Client: The target is the probable Fe(2+)-trafficking protein from Vibrio cholerae serotype O1.

Target sequence: MARTVFCTRLQKEADGLDFQLYPGELGKRIFDNICKEAWAQWQTKQTMLINEKKLNMMDPEHRKLLEQEMVNFLFEGKEVHIEGYTPPAK

Starting binder: SKEDEKNFKRNKRRLEPKIKKYFSKKERKKAYRLFRIARKEGFRYMAILASEIEIMIKKAKKRLALQ

Co-folded model of the target and the binder:
Amino acid sequence: MARTVFCTRLQKEADGLDFQLYPGELGKRIFDNICKEAWAQWQTKQTMLINEKKLNMMDPEHRKLLEQEMVNFLFEGKEVHIEGYTPPAK
Amino acid sequence: SKEDEKNFKRNKRRLEPKIKKYFSKKERKKAYRLFRIARKEGFRYMAILASEIEIMIKKAKKRLALQ
């Protein structure tokens, strides 16, 4: 039986993710608060951003940029400061 | 974690046939480096790096269609 969450992005009850896709505290916030539909919307946005900004995933700064865009998209800047959010090993 | 490793293997199994079919040597080298980065970074970027490889596959298919 699929689990449901109240998706803070879409502001409705919807099917939640099957497992925590992103590690750490940020990943837990996503797992608890973002539904499958919102995550799919982010994946589409991610593709557009990579193409439009010509991002190179070999570049650690571009990976960080895309991570920040993910947080902004999913949470609309409301809680950009999430405990444990700055997880890059750098 | 075990779930992160499972997700990594699933993405690799899904993408690797297309990498072998469509990629030049240079593109193949880049794809496997992206998998290595995902594992090295504790799978933090696996979802992002898989999407990059999908984009590379689309570009490679277009290139081959033009030849």

Consultant: All structures and binding outcomes here are computed, not measured.

Client: What does K59->E do in the binder's third helix?

Consultant: K59 has no steady target contact. The mutant ranks about the same, and glutamate finds no partner either, so K59 stays.

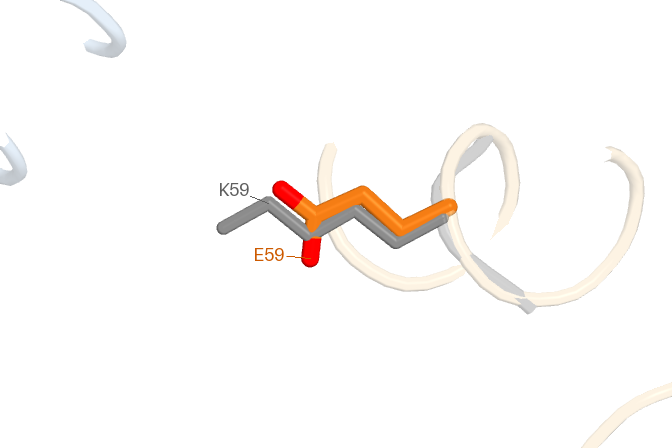
K59->E, with the old side chain gray and the new one orange; target residues, otherwise blue, are too distant to appear. Throughout, dashed lines are the polar contacts of just the one model drawn; a bond that most other predictions lack is treated as absent in the text.

Client: And R44->N, in the same helix?

Consultant: R44 forms a salt bridge with target E67. Predicted affinity is lower, and no reliable pose emerges, perhaps because neutral asparagine cannot replace the charge pair.

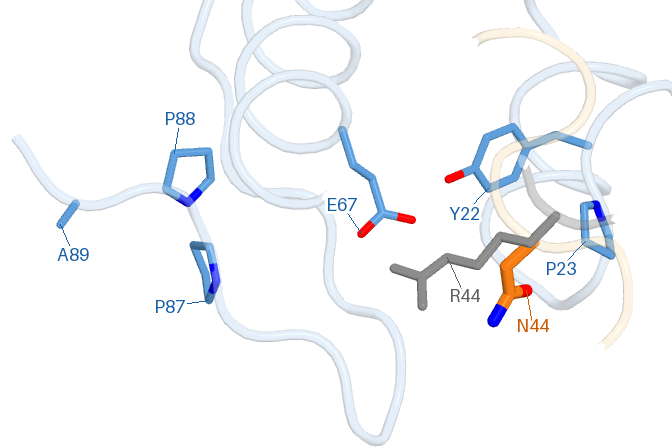
R44->N, with target Y22, P23 and E67.

Client: What about R44->W?

Consultant: This replaces the same bridge to target E67, and it ranks worse. The binder's placement is uncertain, but aromatic bulk seems a poor substitute for charge.

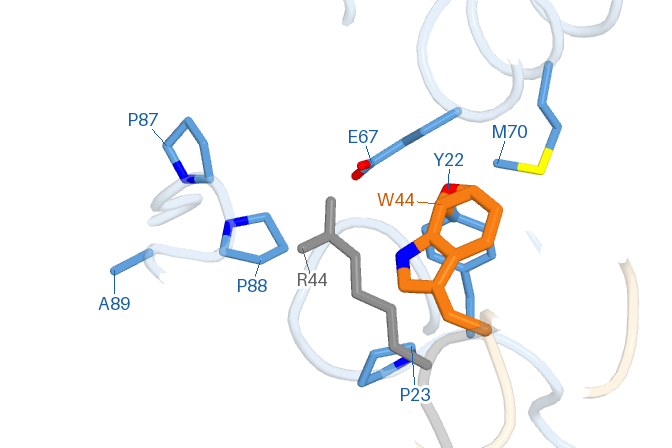
R44->W, with target Y22, P23, E67 and M70.

Client: And R44->K?

Consultant: Lysine keeps the positive charge that pairs with target E67. Predicted affinity is lower, with no dependable pose. Arginine's reach or its broad hydrogen-bonding tip may matter too.

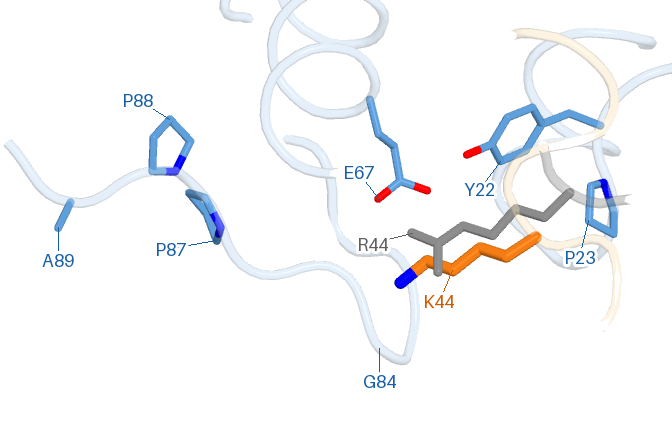
R44->K, with target Y22, P23 and E67.

Client: How does E3->M fare, in the first helix?

Consultant: E3 makes no lasting contact with the target. The mutant ranks better and becomes the parent sequence, on which further edits are made. M3 has no steady partner either, so contacts don't explain the gain.

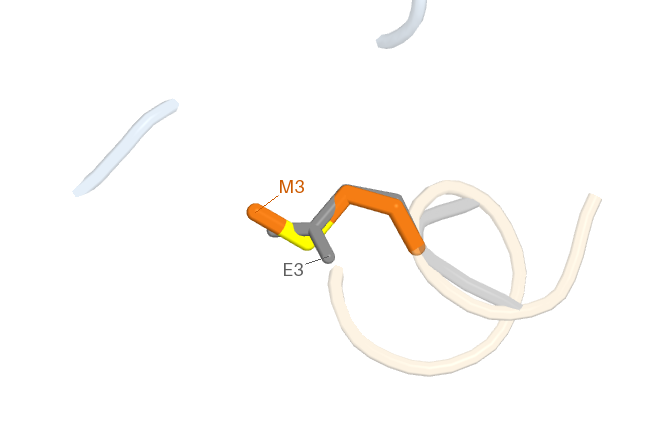
E3->M, with no target residue near enough to draw.

Client: What does R44->K do on this background?

Consultant: Here R44 bridges to target E67 and has a backbone hydrogen bond with target Y22. The mutant ranks worse and cannot be placed reliably, again suggesting that charge alone is insufficient.

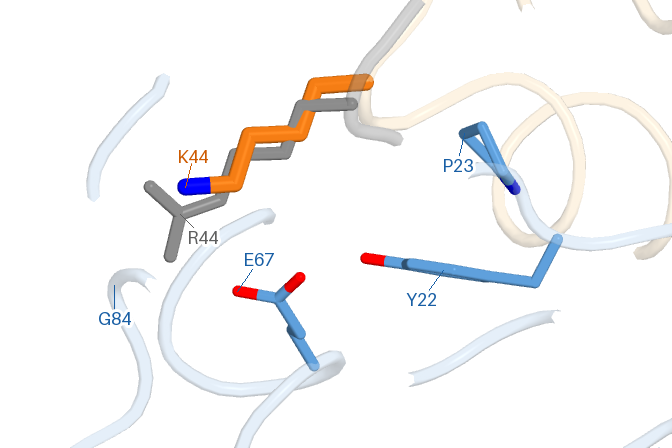
R44->K, with target Y22, P23, E67 and G84.

Client: What about I48->Y, in the third helix?

Consultant: I48 rests against target L66 and E67, and its backbone hydrogen-bonds to target Q46. Predicted affinity is far lower. There is no trustworthy pose, though a rigid ring may be too bulky here.

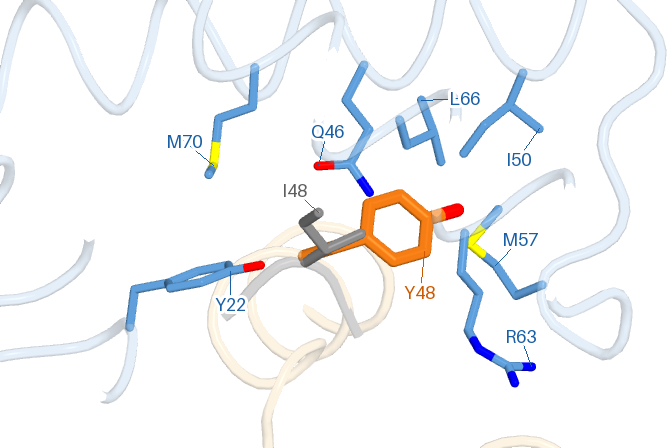
I48->Y overlaid on the earlier pose, with target Q46, M57, R63 and L66.

Client: And its neighbor, A47->H?

Consultant: A47 touches target L21, Y22 and W39. This ranks better, and H47 joins the parent sequence. Histidine meets target Y22, W39 and M70, possibly filling space that alanine leaves open. Binder M3 now reaches target F19, and binder I48 reaches target M57. Target Q46 gains a hydrogen bond with binder S51 and loses the one with I48's backbone.

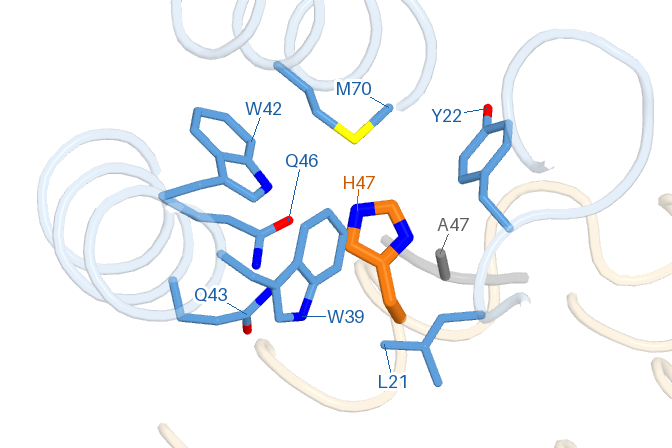
A47->H, with target L21, Y22, W39, Q46 and M70.

Client: What happens with I48->M?

Consultant: I48 now lies against target M57 and L66. Predicted affinity is far higher, so the edit is carried forward. Methionine keeps both contacts and adds target Q46, R63 and E67. Its flexible, unbranched chain probably fits where isoleucine and tyrosine fit less well.

Binder H47 gains backbone and side-chain hydrogen bonds to target Q46 while leaving target M70. Binder I55 picks up target N51, and binder N7 loses a hydrogen bond to the backbone of target L21.

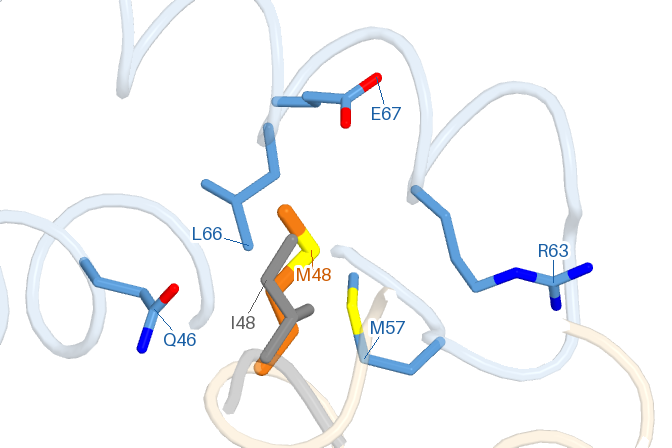
I48->M, with target Q46, M57, R63, L66 and E67.

Client: How about N7->Y, in the first helix?

Consultant: N7 touches target F19. The ranking is essentially unchanged, so N7 stays. Tyrosine contacts target F19 and L21, but binder H47 loses its backbone bond to target Q46, and these changes may cancel.

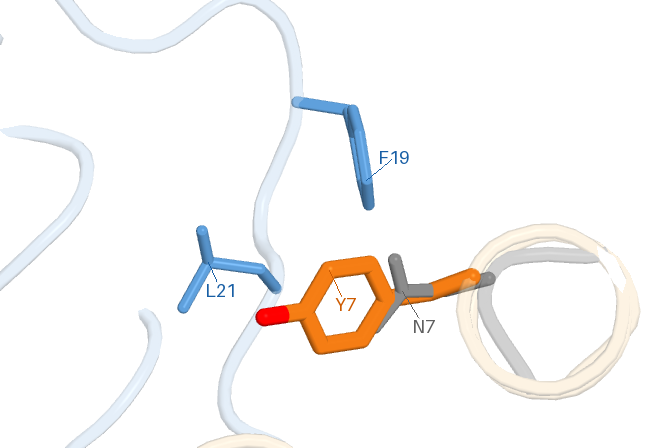
N7->Y, with target F19 and L21.

Client: And G42->S, in the loop before the third helix?

Consultant: G42 only grazes target P23. The mutant ranks better and becomes the parent sequence. Serine has no steady target contact, but binder R44 now rests on target P23, while binder M48 leaves target E67. Serine may restrict the loop and help position R44.

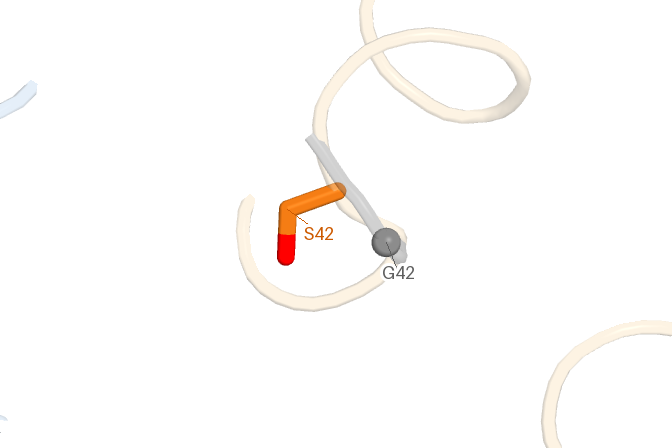
G42->S, with no target residue close enough to show.

Client: What does Y45->D do, in the third helix?

Consultant: Y45 lies against target R63. Predicted affinity is far lower. Aspartate still touches R63 and even forms a salt bridge with it, but binder K30 loses its hydrogen bond to target N56, and binder M48 trades target M57 for E67. The charge pair apparently cannot make up for the ring.

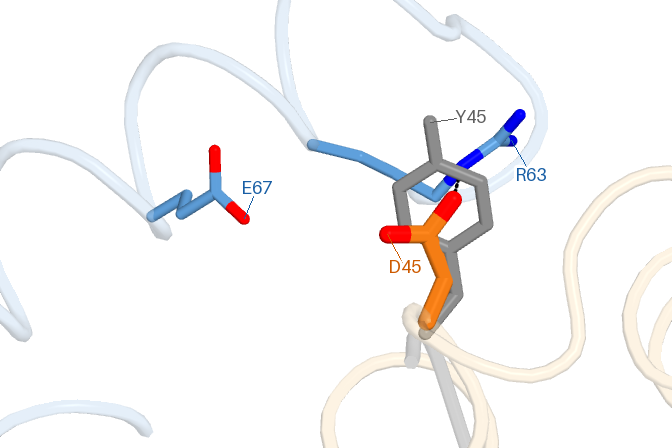
Y45->D, with target R63 and E67.

Client: And Y45->F?

Consultant: This removes the hydroxyl from the ring that contacts target R63. It ranks worse. Phenylalanine touches target R63 and E67, but binder R44 loses target P23. Binder H47 trades target Y22 for L21 and drops a hydrogen bond to target Q46. The hydroxyl may help seat this stretch of helix.

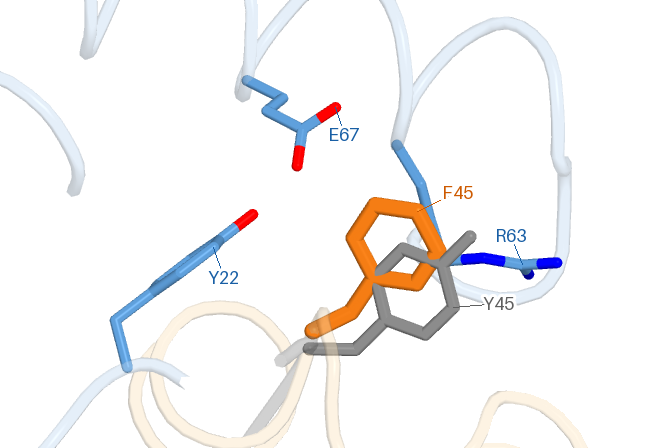
Y45->F, with target Y22, R63 and E67.

Client: What about Y45->Q?

Consultant: An amide replaces the ring beside target R63, and the mutant ranks far worse. Glutamine touches and hydrogen-bonds to R63, yet binder K30 and M48 lose the same contacts as with aspartate, and binder H47 loses its backbone bond to target Q46. Together, these edits suggest that the ring matters most and the hydroxyl adds to it.

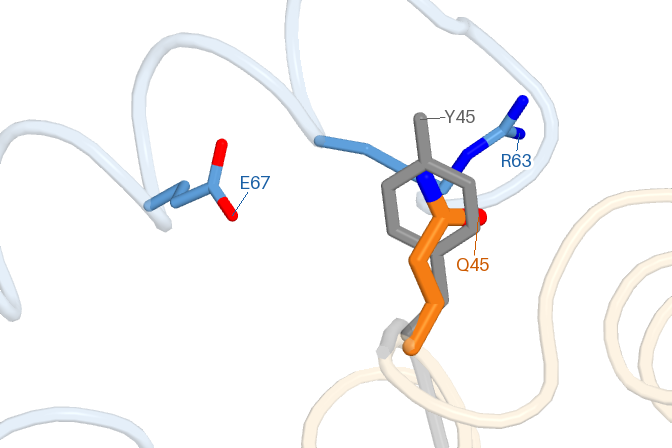
Y45->Q, with target R63 and E67.

Client: How does N7->W compare?

Consultant: N7 sits against target F19. Predicted affinity is lower. Tryptophan still touches only F19, and although binder R44 and M48 gain contacts, binder E41 loses its salt bridge to target R63. This ring, larger than the tolerated tyrosine, may shift the binder.

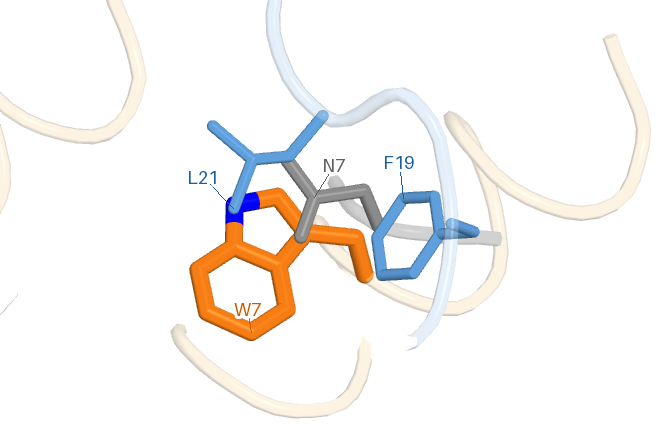
N7->W, with target F19 and L21.

Client: And L34->F, in the second helix?

Consultant: L34 nestles against target M57 and M58. Predicted affinity is about the same, and L34 is retained. Phenylalanine meets the same methionines, so either hydrophobic side chain seems adequate.

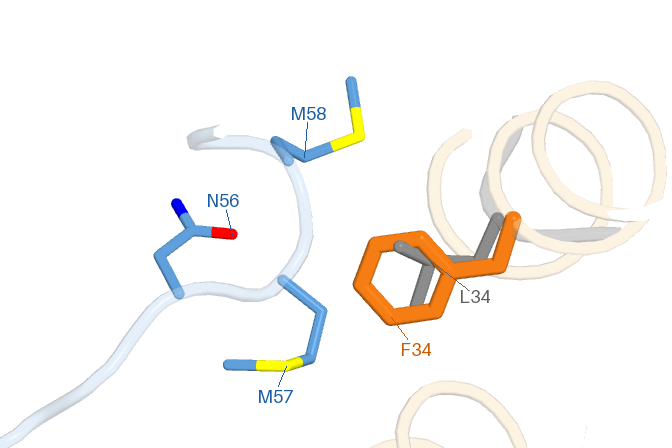
L34->F, with target N56, M57 and M58.

Client: What about M3->H?

Consultant: M3 contacts target F19. The mutant ranks about level with the parent sequence, which keeps M3. Histidine also touches F19, suggesting that this contact doesn't require methionine.

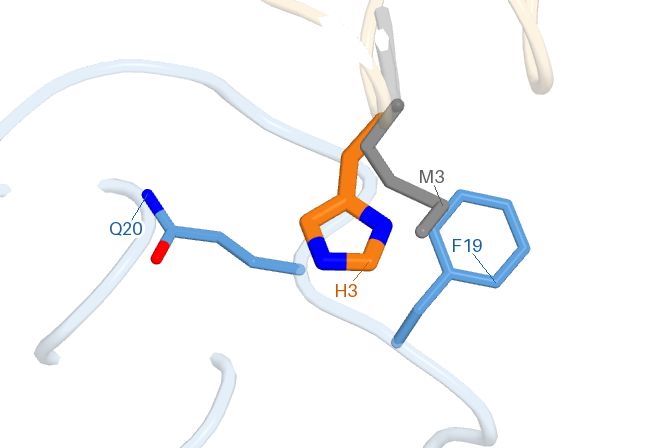
M3->H, with target F19 and Q20.

Client: What does R44->N do in the current parent sequence?

Consultant: R44 lies along target Y22 and P23 and bridges to target E67. The mutant ranks far worse. Asparagine keeps both packing contacts but lacks the salt bridge, which points to the bridge as the important loss.

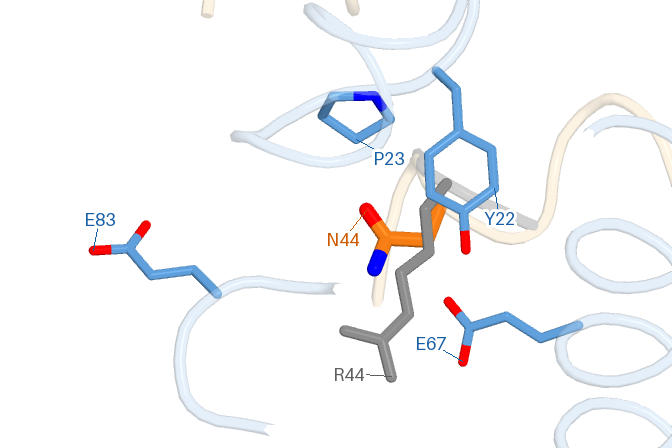
R44->N, with target Y22, P23, E67 and E83.

Client: And R44->V?

Consultant: Arginine's partners are again target Y22, P23 and E67. With valine, predicted affinity is far lower. Only Y22 remains in contact with it. Binder M48 regains target E67, as it does with asparagine, but that packing seems unable to replace the salt bridge.

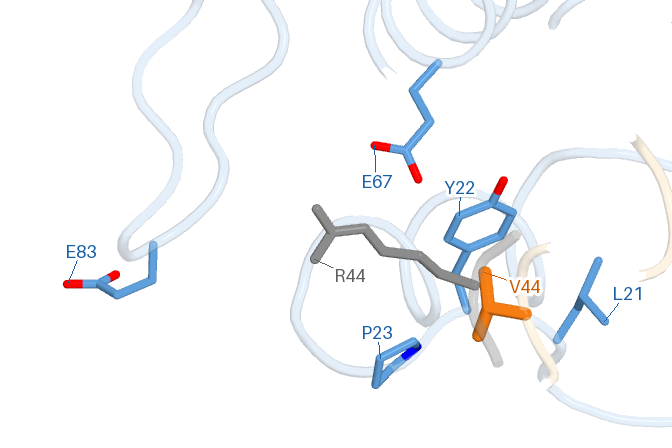
R44->V, with target L21, Y22, P23 and E67.

Client: Which design ranks best overall?

Consultant: The one carrying E3->M/G42->S/A47->H/I48->M. Its predicted affinity is far higher than the starting binder's, and its interface is modelled with confidence.

Final binder: SKMDEKNFKRNKRRLEPKIKKYFSKKERKKAYRLFRIARKESFRYMHMLASEIEIMIKKAKKRLALQ

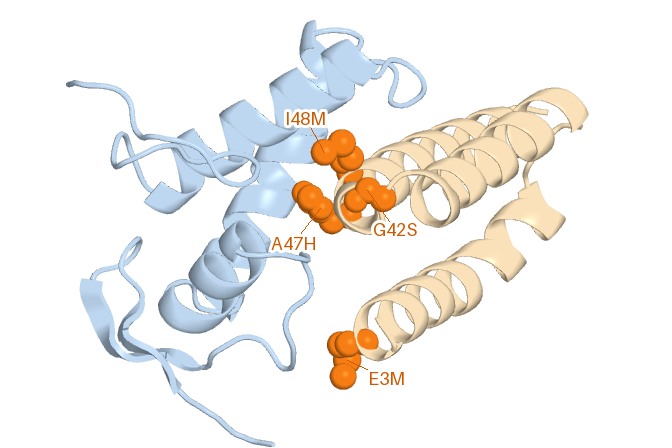
The final complex, with the target pale blue, the binder pale orange and the side chains of E3->M/G42->S/A47->H/I48->M as orange spheres.

Client: So what does this target want from a binder?

Consultant: The predictions favor an interface centered on the binder's third helix. Position 44 calls for arginine, pairing with target E67, and 45 for tyrosine, lying against target R63. Histidine at 47 touches target Y22 and W39 and hydrogen-bonds to target Q46. A flexible methionine at 48 fits among target M57, R63 and L66, and serine is preferred to glycine at loop position 42.

Around this center, hydrophobic binder residues L34, I37 and L49 cover the target's M57 and M58 patch, binder E41 pairs with target R63, and binder S51 hydrogen-bonds to target Q43 and Q46. Of these, only 34 is varied, and it accepts phenylalanine. Binder position 3 does about equally well with methionine or histidine, and 59 with lysine or glutamate.

The predictions argue against replacing binder R44, even with lysine, against removing the ring or hydroxyl of Y45, and against tyrosine at 48 or tryptophan at 7.